Researcher: A phenylalanine on a target helix lies against several strands of this 91-residue minibinder. The target is a DUF559 domain-containing protein from Sphingomonadales.

Target sequence: MRRDMPEPERRLWQELRGSRLGGFKFRRQVVIGNRIVDFFCPAKGLVIEVDGDTHDPEEDTKRDMAMFRDHAFTTLRFTNHQVIRNLDGVLEKLKSVLDETADRWPSGSNHHPQTPSSEEEGAF

Starting binder: MSKEEEILEGIKELILKAKNEGSKSFINPEEGIEFKIESLDGKNSIIIRVNLENGLPLLLRIDFEEKSVRIAGASKKLIEEIEELVKEVLQ

Here is the predicted structure of the unmutated complex.
Amino acid sequence: MRRDMPEPERRLWQELRGSRLGGFKFRRQVVIGNRIVDFFCPAKGLVIEVDGDTHDPEEDTKRDMAMFRDHAFTTLRFTNHQVIRNLDGVLEKLKSVLDETADRWPSGSNHHPQTPSSEEEGAF
Amino acid sequence: MSKEEEILEGIKELILKAKNEGSKSFINPEEGIEFKIESLDGKNSIIIRVNLENGLPLLLRIDFEEKSVRIAGASKKLIEEIEELVKEVLQ
Repeated sequence: MRRDMPEPERRLWQELRGSRLGGFKFRRQVVIGNRIVDFFCPAKGLVIEVDGDTHDPEEDTKRDMAMFRDHAFTTLRFTNHQVIRNLDGVLEKLKSVLDETADRWPSGSNHHPQTPSSEEEGAF
Repeated sequence: MSKEEEILEGIKELILKAKNEGSKSFINPEEGIEFKIESLDGKNSIIIRVNLENGLPLLLRIDFEEKSVRIAGASKKLIEEIEELVKEVLQ
């Protein structure tokens, strides 16, 4: 599989893959509904987006609300600049969110799908 | 008042206002907590967003007919407290 991730996404993925951040499993380039998100943590229902210099924050808000309305997933966004210039800060914030957020599986299970962290896309 | 108590009181106020008046929002700048109604469908449902200083919003979808709530972005303890609040307010 050829890798053609932009550099900020690649840097973040290197820290997330293999459950390296606090043991939390992430998937990348995940299809959810009619969208592809950069990263997704199934245990927390957490979408991570690394935004370029986007010019439409209102549209981002609409996308994030639709993700919650339709799937009960929450979105955390970081800019390319944050990831490139302050990766440690990004990881610290993300770890804090992961630690503070309840697992979304009500029967005590942490997740249902098993996917290796190096796998490409999944669908929800 | 603890931060959790302020969150619960703000949610309660918004639920009651939504049932009586429609969409409103307010900000508590001294505590850095913003409460906002993101969606209101009359007597059917409401989506509440609570912005916290850590950057991840607490999101609630409350169904007035089923008297239920869907919650994202909160600890297990806070989820249980919100669920109890919603049950009590909507009985």

How do they meet?

Modeller: That residue is Phe68, contacted by the binder's Ile47, Leu59, Arg61 and Ala72. A binder loop also forms backbone hydrogen bonds with target Glu100 and Ala102. All structures, and every verdict on binding, are computed rather than measured.

Researcher: Binder Leu59, on strand 3, rests against target Met65 and Phe68. What does L59D do?

Modeller: It ranks better and becomes the baseline. Asp59 keeps the Phe68 contact and hydrogen-bonds to target Thr74, while binder Arg49 gains a salt bridge to target Asp64. These polar links probably explain the gain.

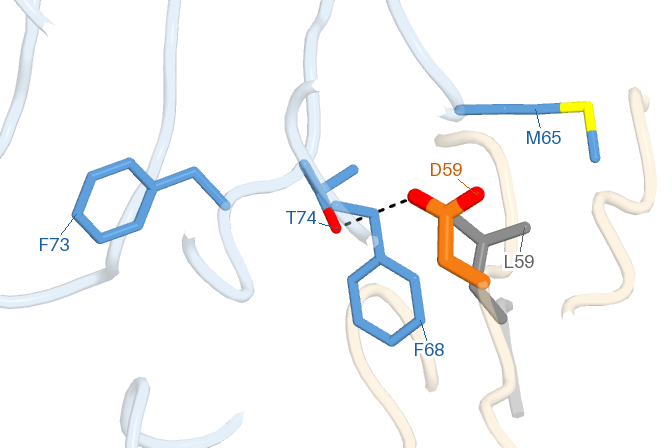
L59D beside target Met65, Phe68 and Thr74, with the old side chain gray, the new one orange and target residues blue. These views use one predicted model apiece and draw its polar contacts as dashes; the discussion ignores those that don't recur across predictions.

Researcher: And L40F with E83Q? The binder's loop residue Leu40 meets target Arg69; its Glu83, in helix 2, has no lasting contact.

Modeller: Predicted binding is far weaker, with no reliable placement of the binder. The ring may fit poorly beside Arg69, but neither substitution is isolated.

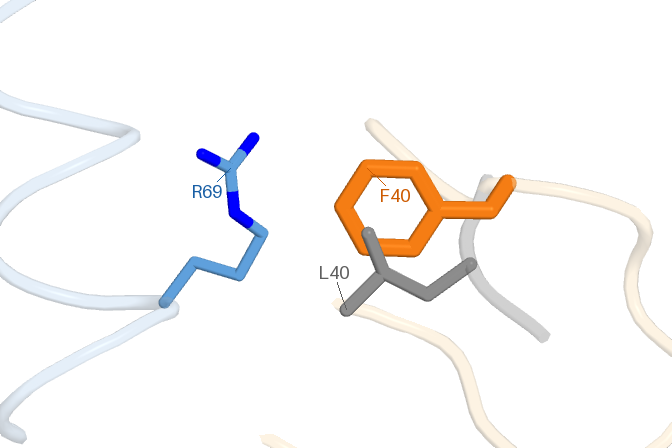
L40F beside target Arg69.

Researcher: Binder Arg70, on strand 4, leans on target Phe68. What about R70N?

Modeller: It is predicted to be harmless, ranking about level, and the baseline stays. Asn70 only grazes target Phe68 and Ala72, suggesting that arginine's packing is dispensable here.

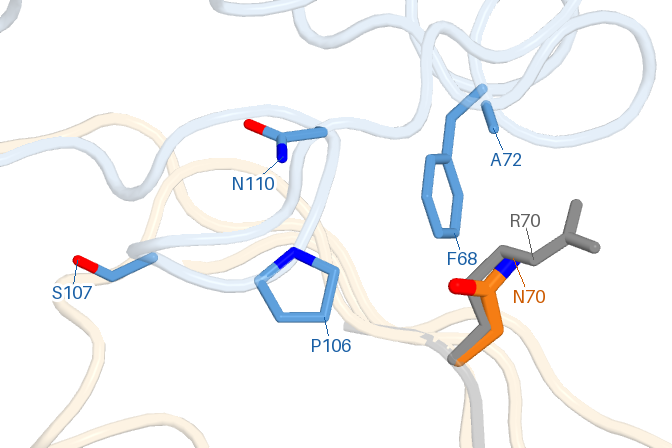
R70N near target Phe68 and Ala72.

Researcher: R61Y with G73N alters a strand 3 arginine lying against target Phe68 and a loop glycine brushing target Thr74. The result?

Modeller: The candidate ranks far worse, and its docking is uncertain. Either new side chain could crowd the interface.

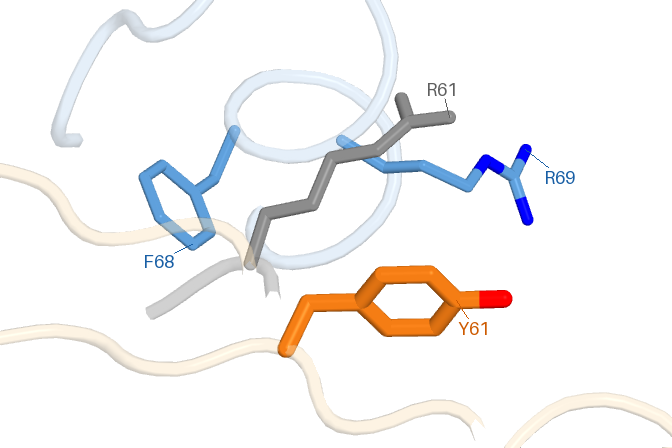
R61Y with target Phe68 and Arg69.

Researcher: Binder Asp59 touches target Phe68 and bonds to Thr74. How does D59V fare?

Modeller: The modelled interaction gets much weaker, leaving no dependable pose. Valine's side chain cannot form that hydrogen bond and may be too short to compensate through packing.

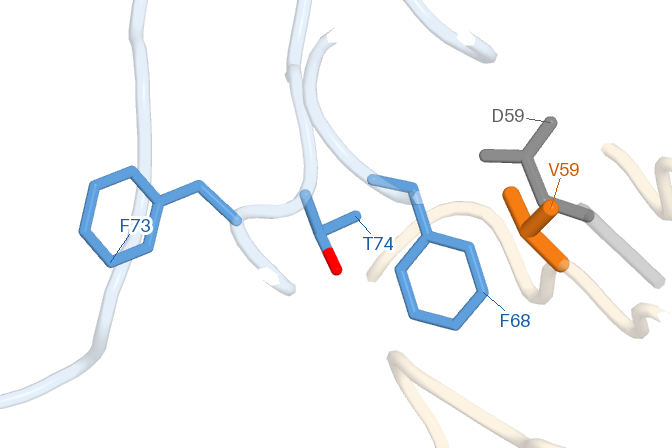
D59V with target Phe68, Phe73 and Thr74.

Researcher: What of R49E? This strand 2 arginine contacts target Met65 and pairs with Asp64.

Modeller: It is predicted to diminish binding sharply. No clear complex emerges, plausibly because glutamate repels the aspartate that arginine attracted.

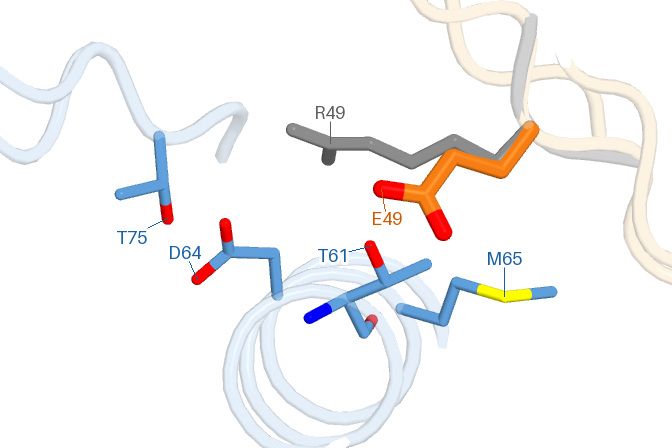
R49E laid onto the earlier pose, near target Asp64 and Met65.

Researcher: On the same binder strand, Ile47 sits against target Phe68 and Arg69. And I47E?

Modeller: That ranks worse, without a trustworthy pose. Although glutamate could pair with Arg69, the neighbouring aromatic ring probably favors a nonpolar partner here.

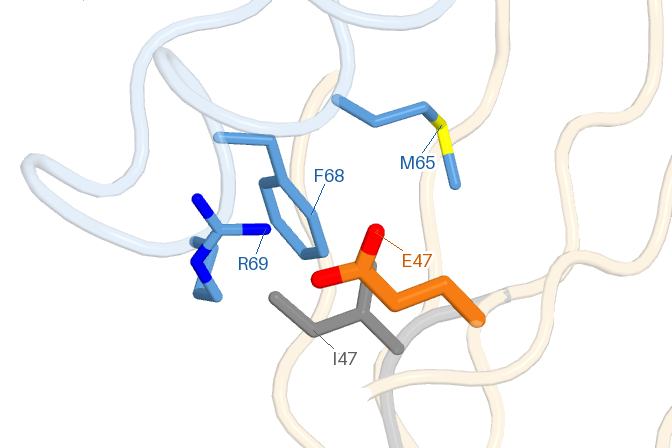
I47E beside target Met65, Phe68 and Arg69.

Researcher: What happens with R61I alone, at the binder arginine touching target Phe68?

Modeller: Predicted binding is weaker, and the arrangement is unresolved. Isoleucine is nonpolar, but may lack the reach or polar tip this position needs.

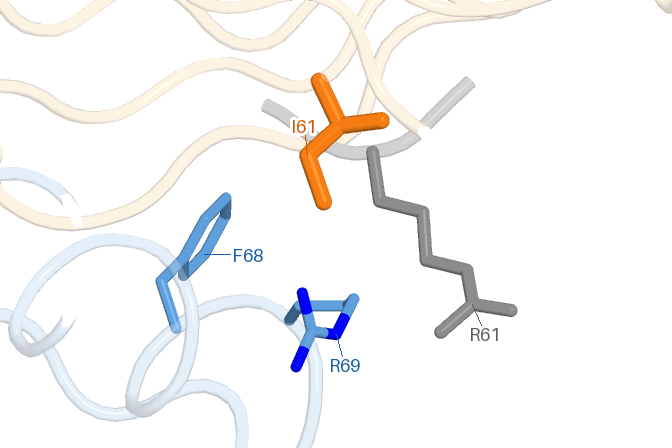
R61I near target Phe68 and Arg69.

Researcher: Take L40E with D59F. Binder Leu40 contacts target Arg69, and binder Asp59 engages target Phe68 and Thr74.

Modeller: The pair is predicted to boost binding, and both enter the baseline. Phe59 spreads across target Asp64, Met65 and Phe68, while Glu40 skims Arg69. Binder Pro57 gains a backbone hydrogen bond to Thr74, though binder Arg49 loses its salt bridge. Broader packing and charge complementarity may both contribute.

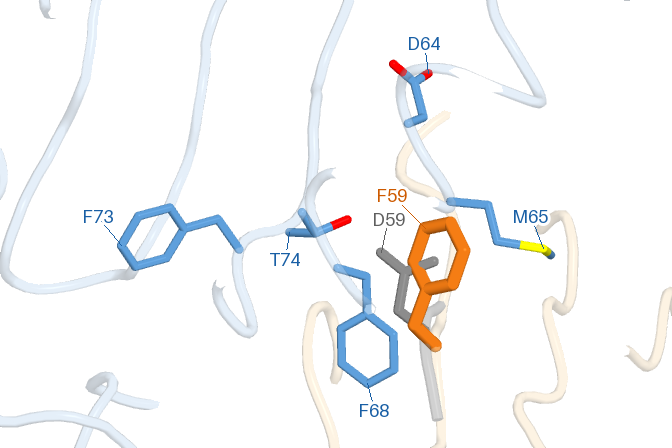
D59F among target Asp64, Met65, Phe68 and Thr74.

Researcher: On binder strand 3, Leu56 contacts target Thr74, Leu76 and Val97, next to Pro57 and its backbone bond. How about L56M with P57Y?

Modeller: This ranks far worse, with no convincing pose. Either substitution might disturb the fit against the target's strand.

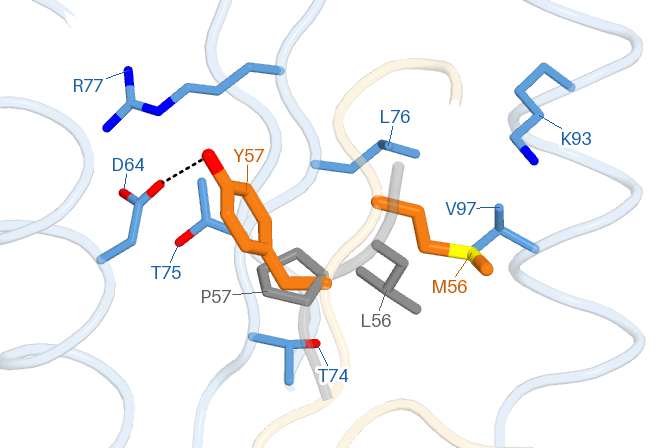
L56M and P57Y near target Thr74, Leu76 and Val97.

Researcher: And E13K with I79T? Binder Glu13, in helix 1, lacks a steady contact; Ile79, in helix 2, just reaches target Ala102.

Modeller: Together they are predicted to be very harmful, and the binder's position becomes uncertain. Those sparse contacts don't explain the loss.

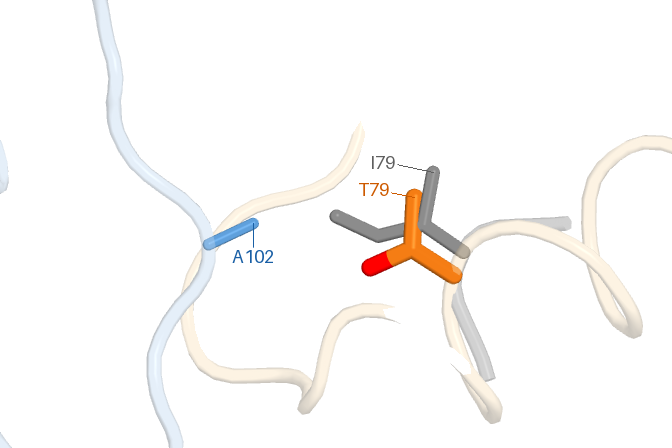
I79T beside target Ala102.

Researcher: What does P57A do, given the proline's backbone bond to target Thr74?

Modeller: The modelled interaction gets far weaker, with no settled pose. Alanine can make the same backbone bond, so proline's rigidity may matter in this baseline.

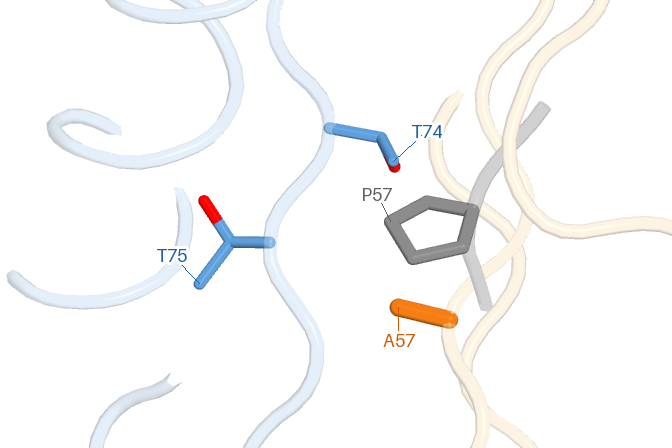
P57A with target Thr74 and Thr75.

Researcher: Binder Lys36, on strand 1, meets target Met65, and binder Arg70 now meets target Phe68 and Ala72. What follows from K36Q with R70H?

Modeller: Predicted binding is much weaker, and no reliable complex forms. Losing two long, positive side chains may matter, but their effects cannot be separated.

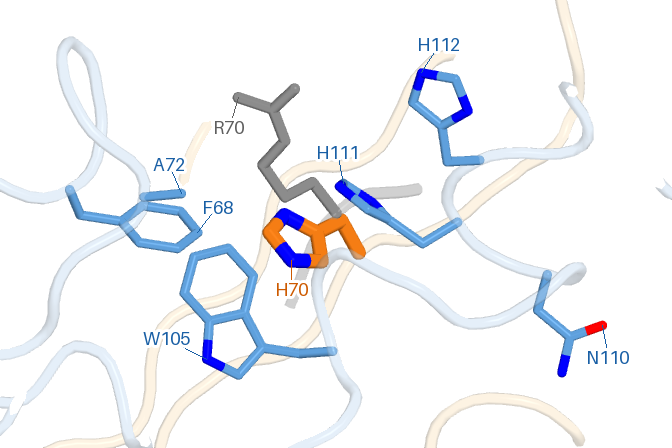
R70H near target Phe68, Ala72 and Trp105.

Researcher: Binder Arg49 now only brushes target Thr61 and Met65. Does R49Q change anything?

Modeller: It ranks worse. Gln49 lightly touches those residues and target Asp64, and binder Lys36 gains a hydrogen bond to Thr61. Positive charge near Asp64 may help even without a salt bridge.

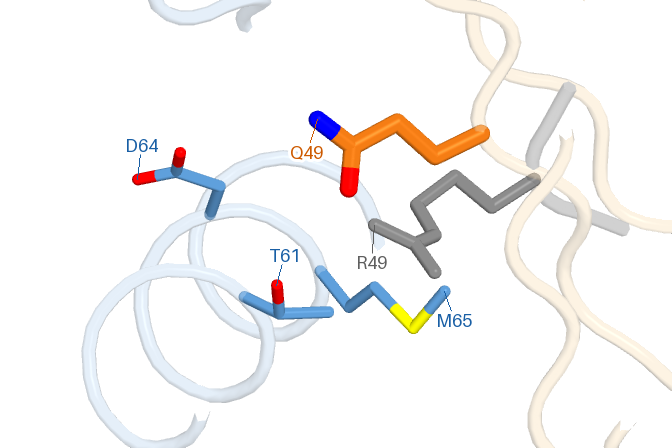
R49Q with target Thr61, Asp64 and Met65.

Researcher: And E40K, where the binder's glutamate skims target Arg69?

Modeller: It is predicted to diminish binding greatly. The pose is undetermined, but repulsion between lysine and Arg69 is a reasonable inference.

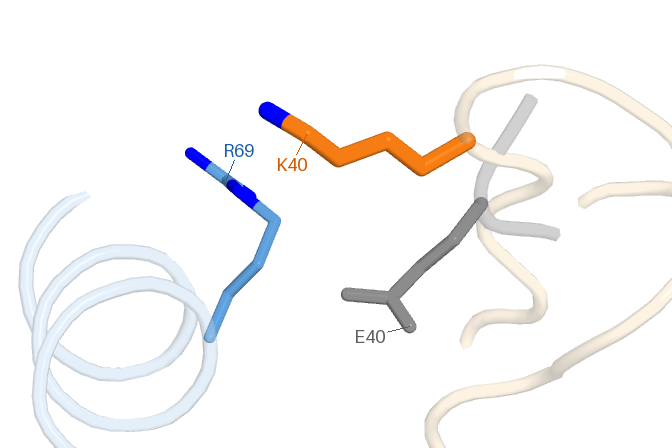
E40K laid onto the earlier pose, beside target Arg69.

Researcher: Consider R49G with G73V. The arginine grazes target Thr61 and Met65, the glycine target Thr74 and Thr101.

Modeller: That candidate ranks far worse and has no dependable placement. Lost charge, a loosened strand or crowding at the loop could each contribute.

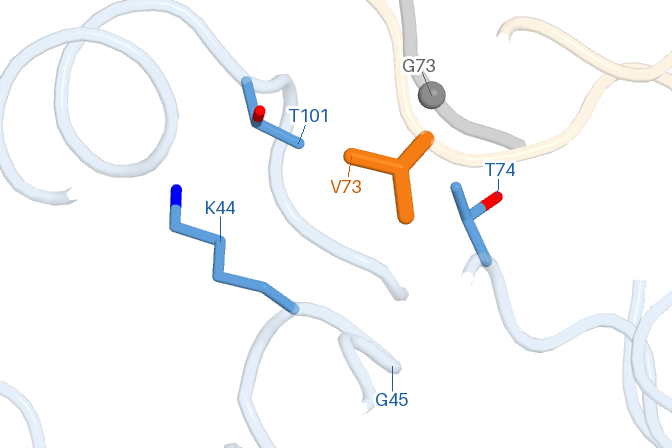
G73V near target Thr74 and Thr101.

Researcher: What about N54S with K76F? The binder's loop residue Asn54 lightly contacts target Lys93 and Glu100; its Lys76, in helix 2, brushes target Glu100 and Ala102.

Modeller: The modelled interaction gets much weaker, and the docking is unclear. Polar partners near Glu100 may matter, though such faint contacts explain little.

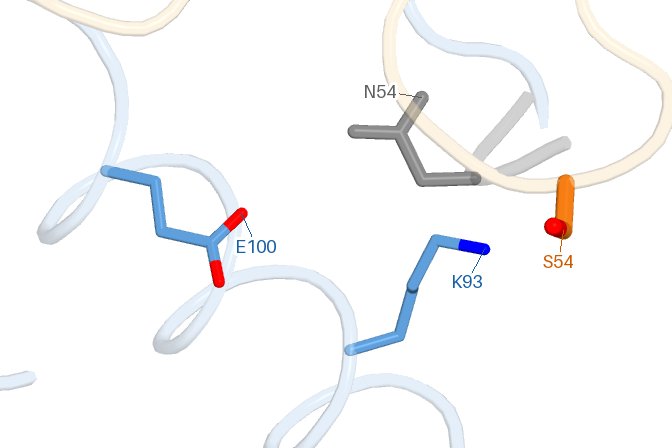
N54S laid onto the earlier pose, with target Lys93 and Glu100.

Researcher: And P57A combined with R70I? Binder Pro57 bonds to target Thr74, while binder Arg70 lies against target Phe68 and Ala72.

Modeller: The combination is predicted to be helpful, and both are kept. Ala57 preserves the backbone bond and Ile70 rests on Phe68, although binder Leu56 loses contact with target Leu76. Since P57A alone ranks far worse, R70I makes the difference in this setting, perhaps by placing a strand-favoring, nonpolar residue against the ring.

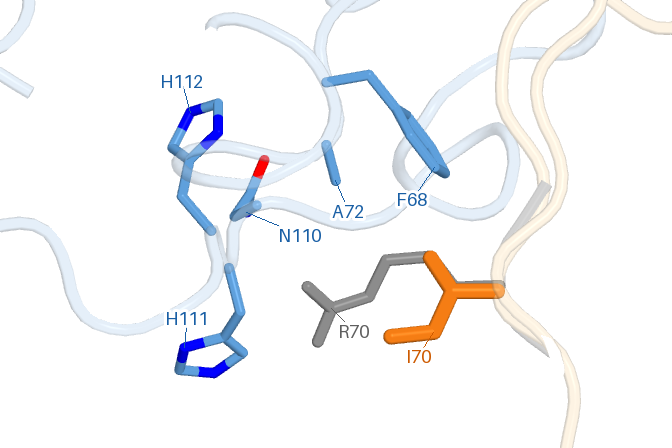
R70I beside target Phe68 and Ala72.

Researcher: Which candidate is best overall?

Modeller: That last one, which ranks far better than the start and has a confidently predicted interface. Relative to the start, it carries L40E, P57A, L59F and R70I.

Final binder: MSKEEEILEGIKELILKAKNEGSKSFINPEEGIEFKIESEDGKNSIIIRVNLENGLALFLRIDFEEKSVIIAGASKKLIEEIEELVKEVLQ

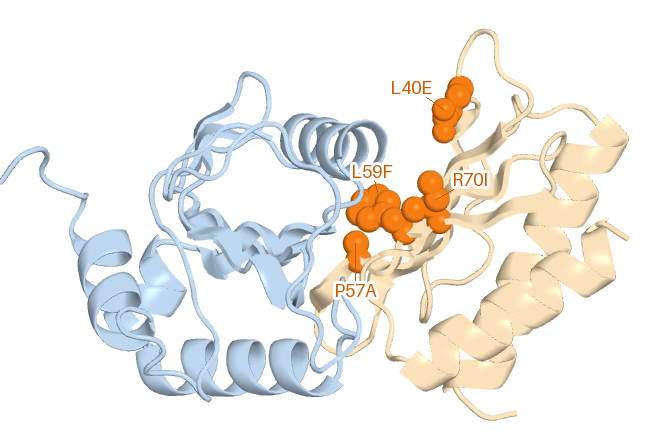
The final complex, with the target pale blue, the binder pale orange and side chains that differ from the start as orange spheres.

Researcher: What does this target want from a binder?

Modeller: The predictions favor a largely nonpolar sheet face around target Phe68 and Met65, built from binder Ile47, Phe59, Ile70 and Ala72. Binder Arg61 adds a long side chain that reaches Phe68 and hydrogen-bonds to the backbone of target Arg69. Alongside, binder Leu56 covers target Val97, binder Asn54 bonds to target Glu100, and the backbones of binder Ala57 and Ala74 bond to target Thr74 and Ala102, respectively.

At the rim, they favor complementary charges: negative at binder position 40, near Arg69, and positive at 49, near target Asp64. They disfavor reversing those charges, glutamate at 47, valine at 59, isoleucine at 61, and alanine at 57 without isoleucine at 70.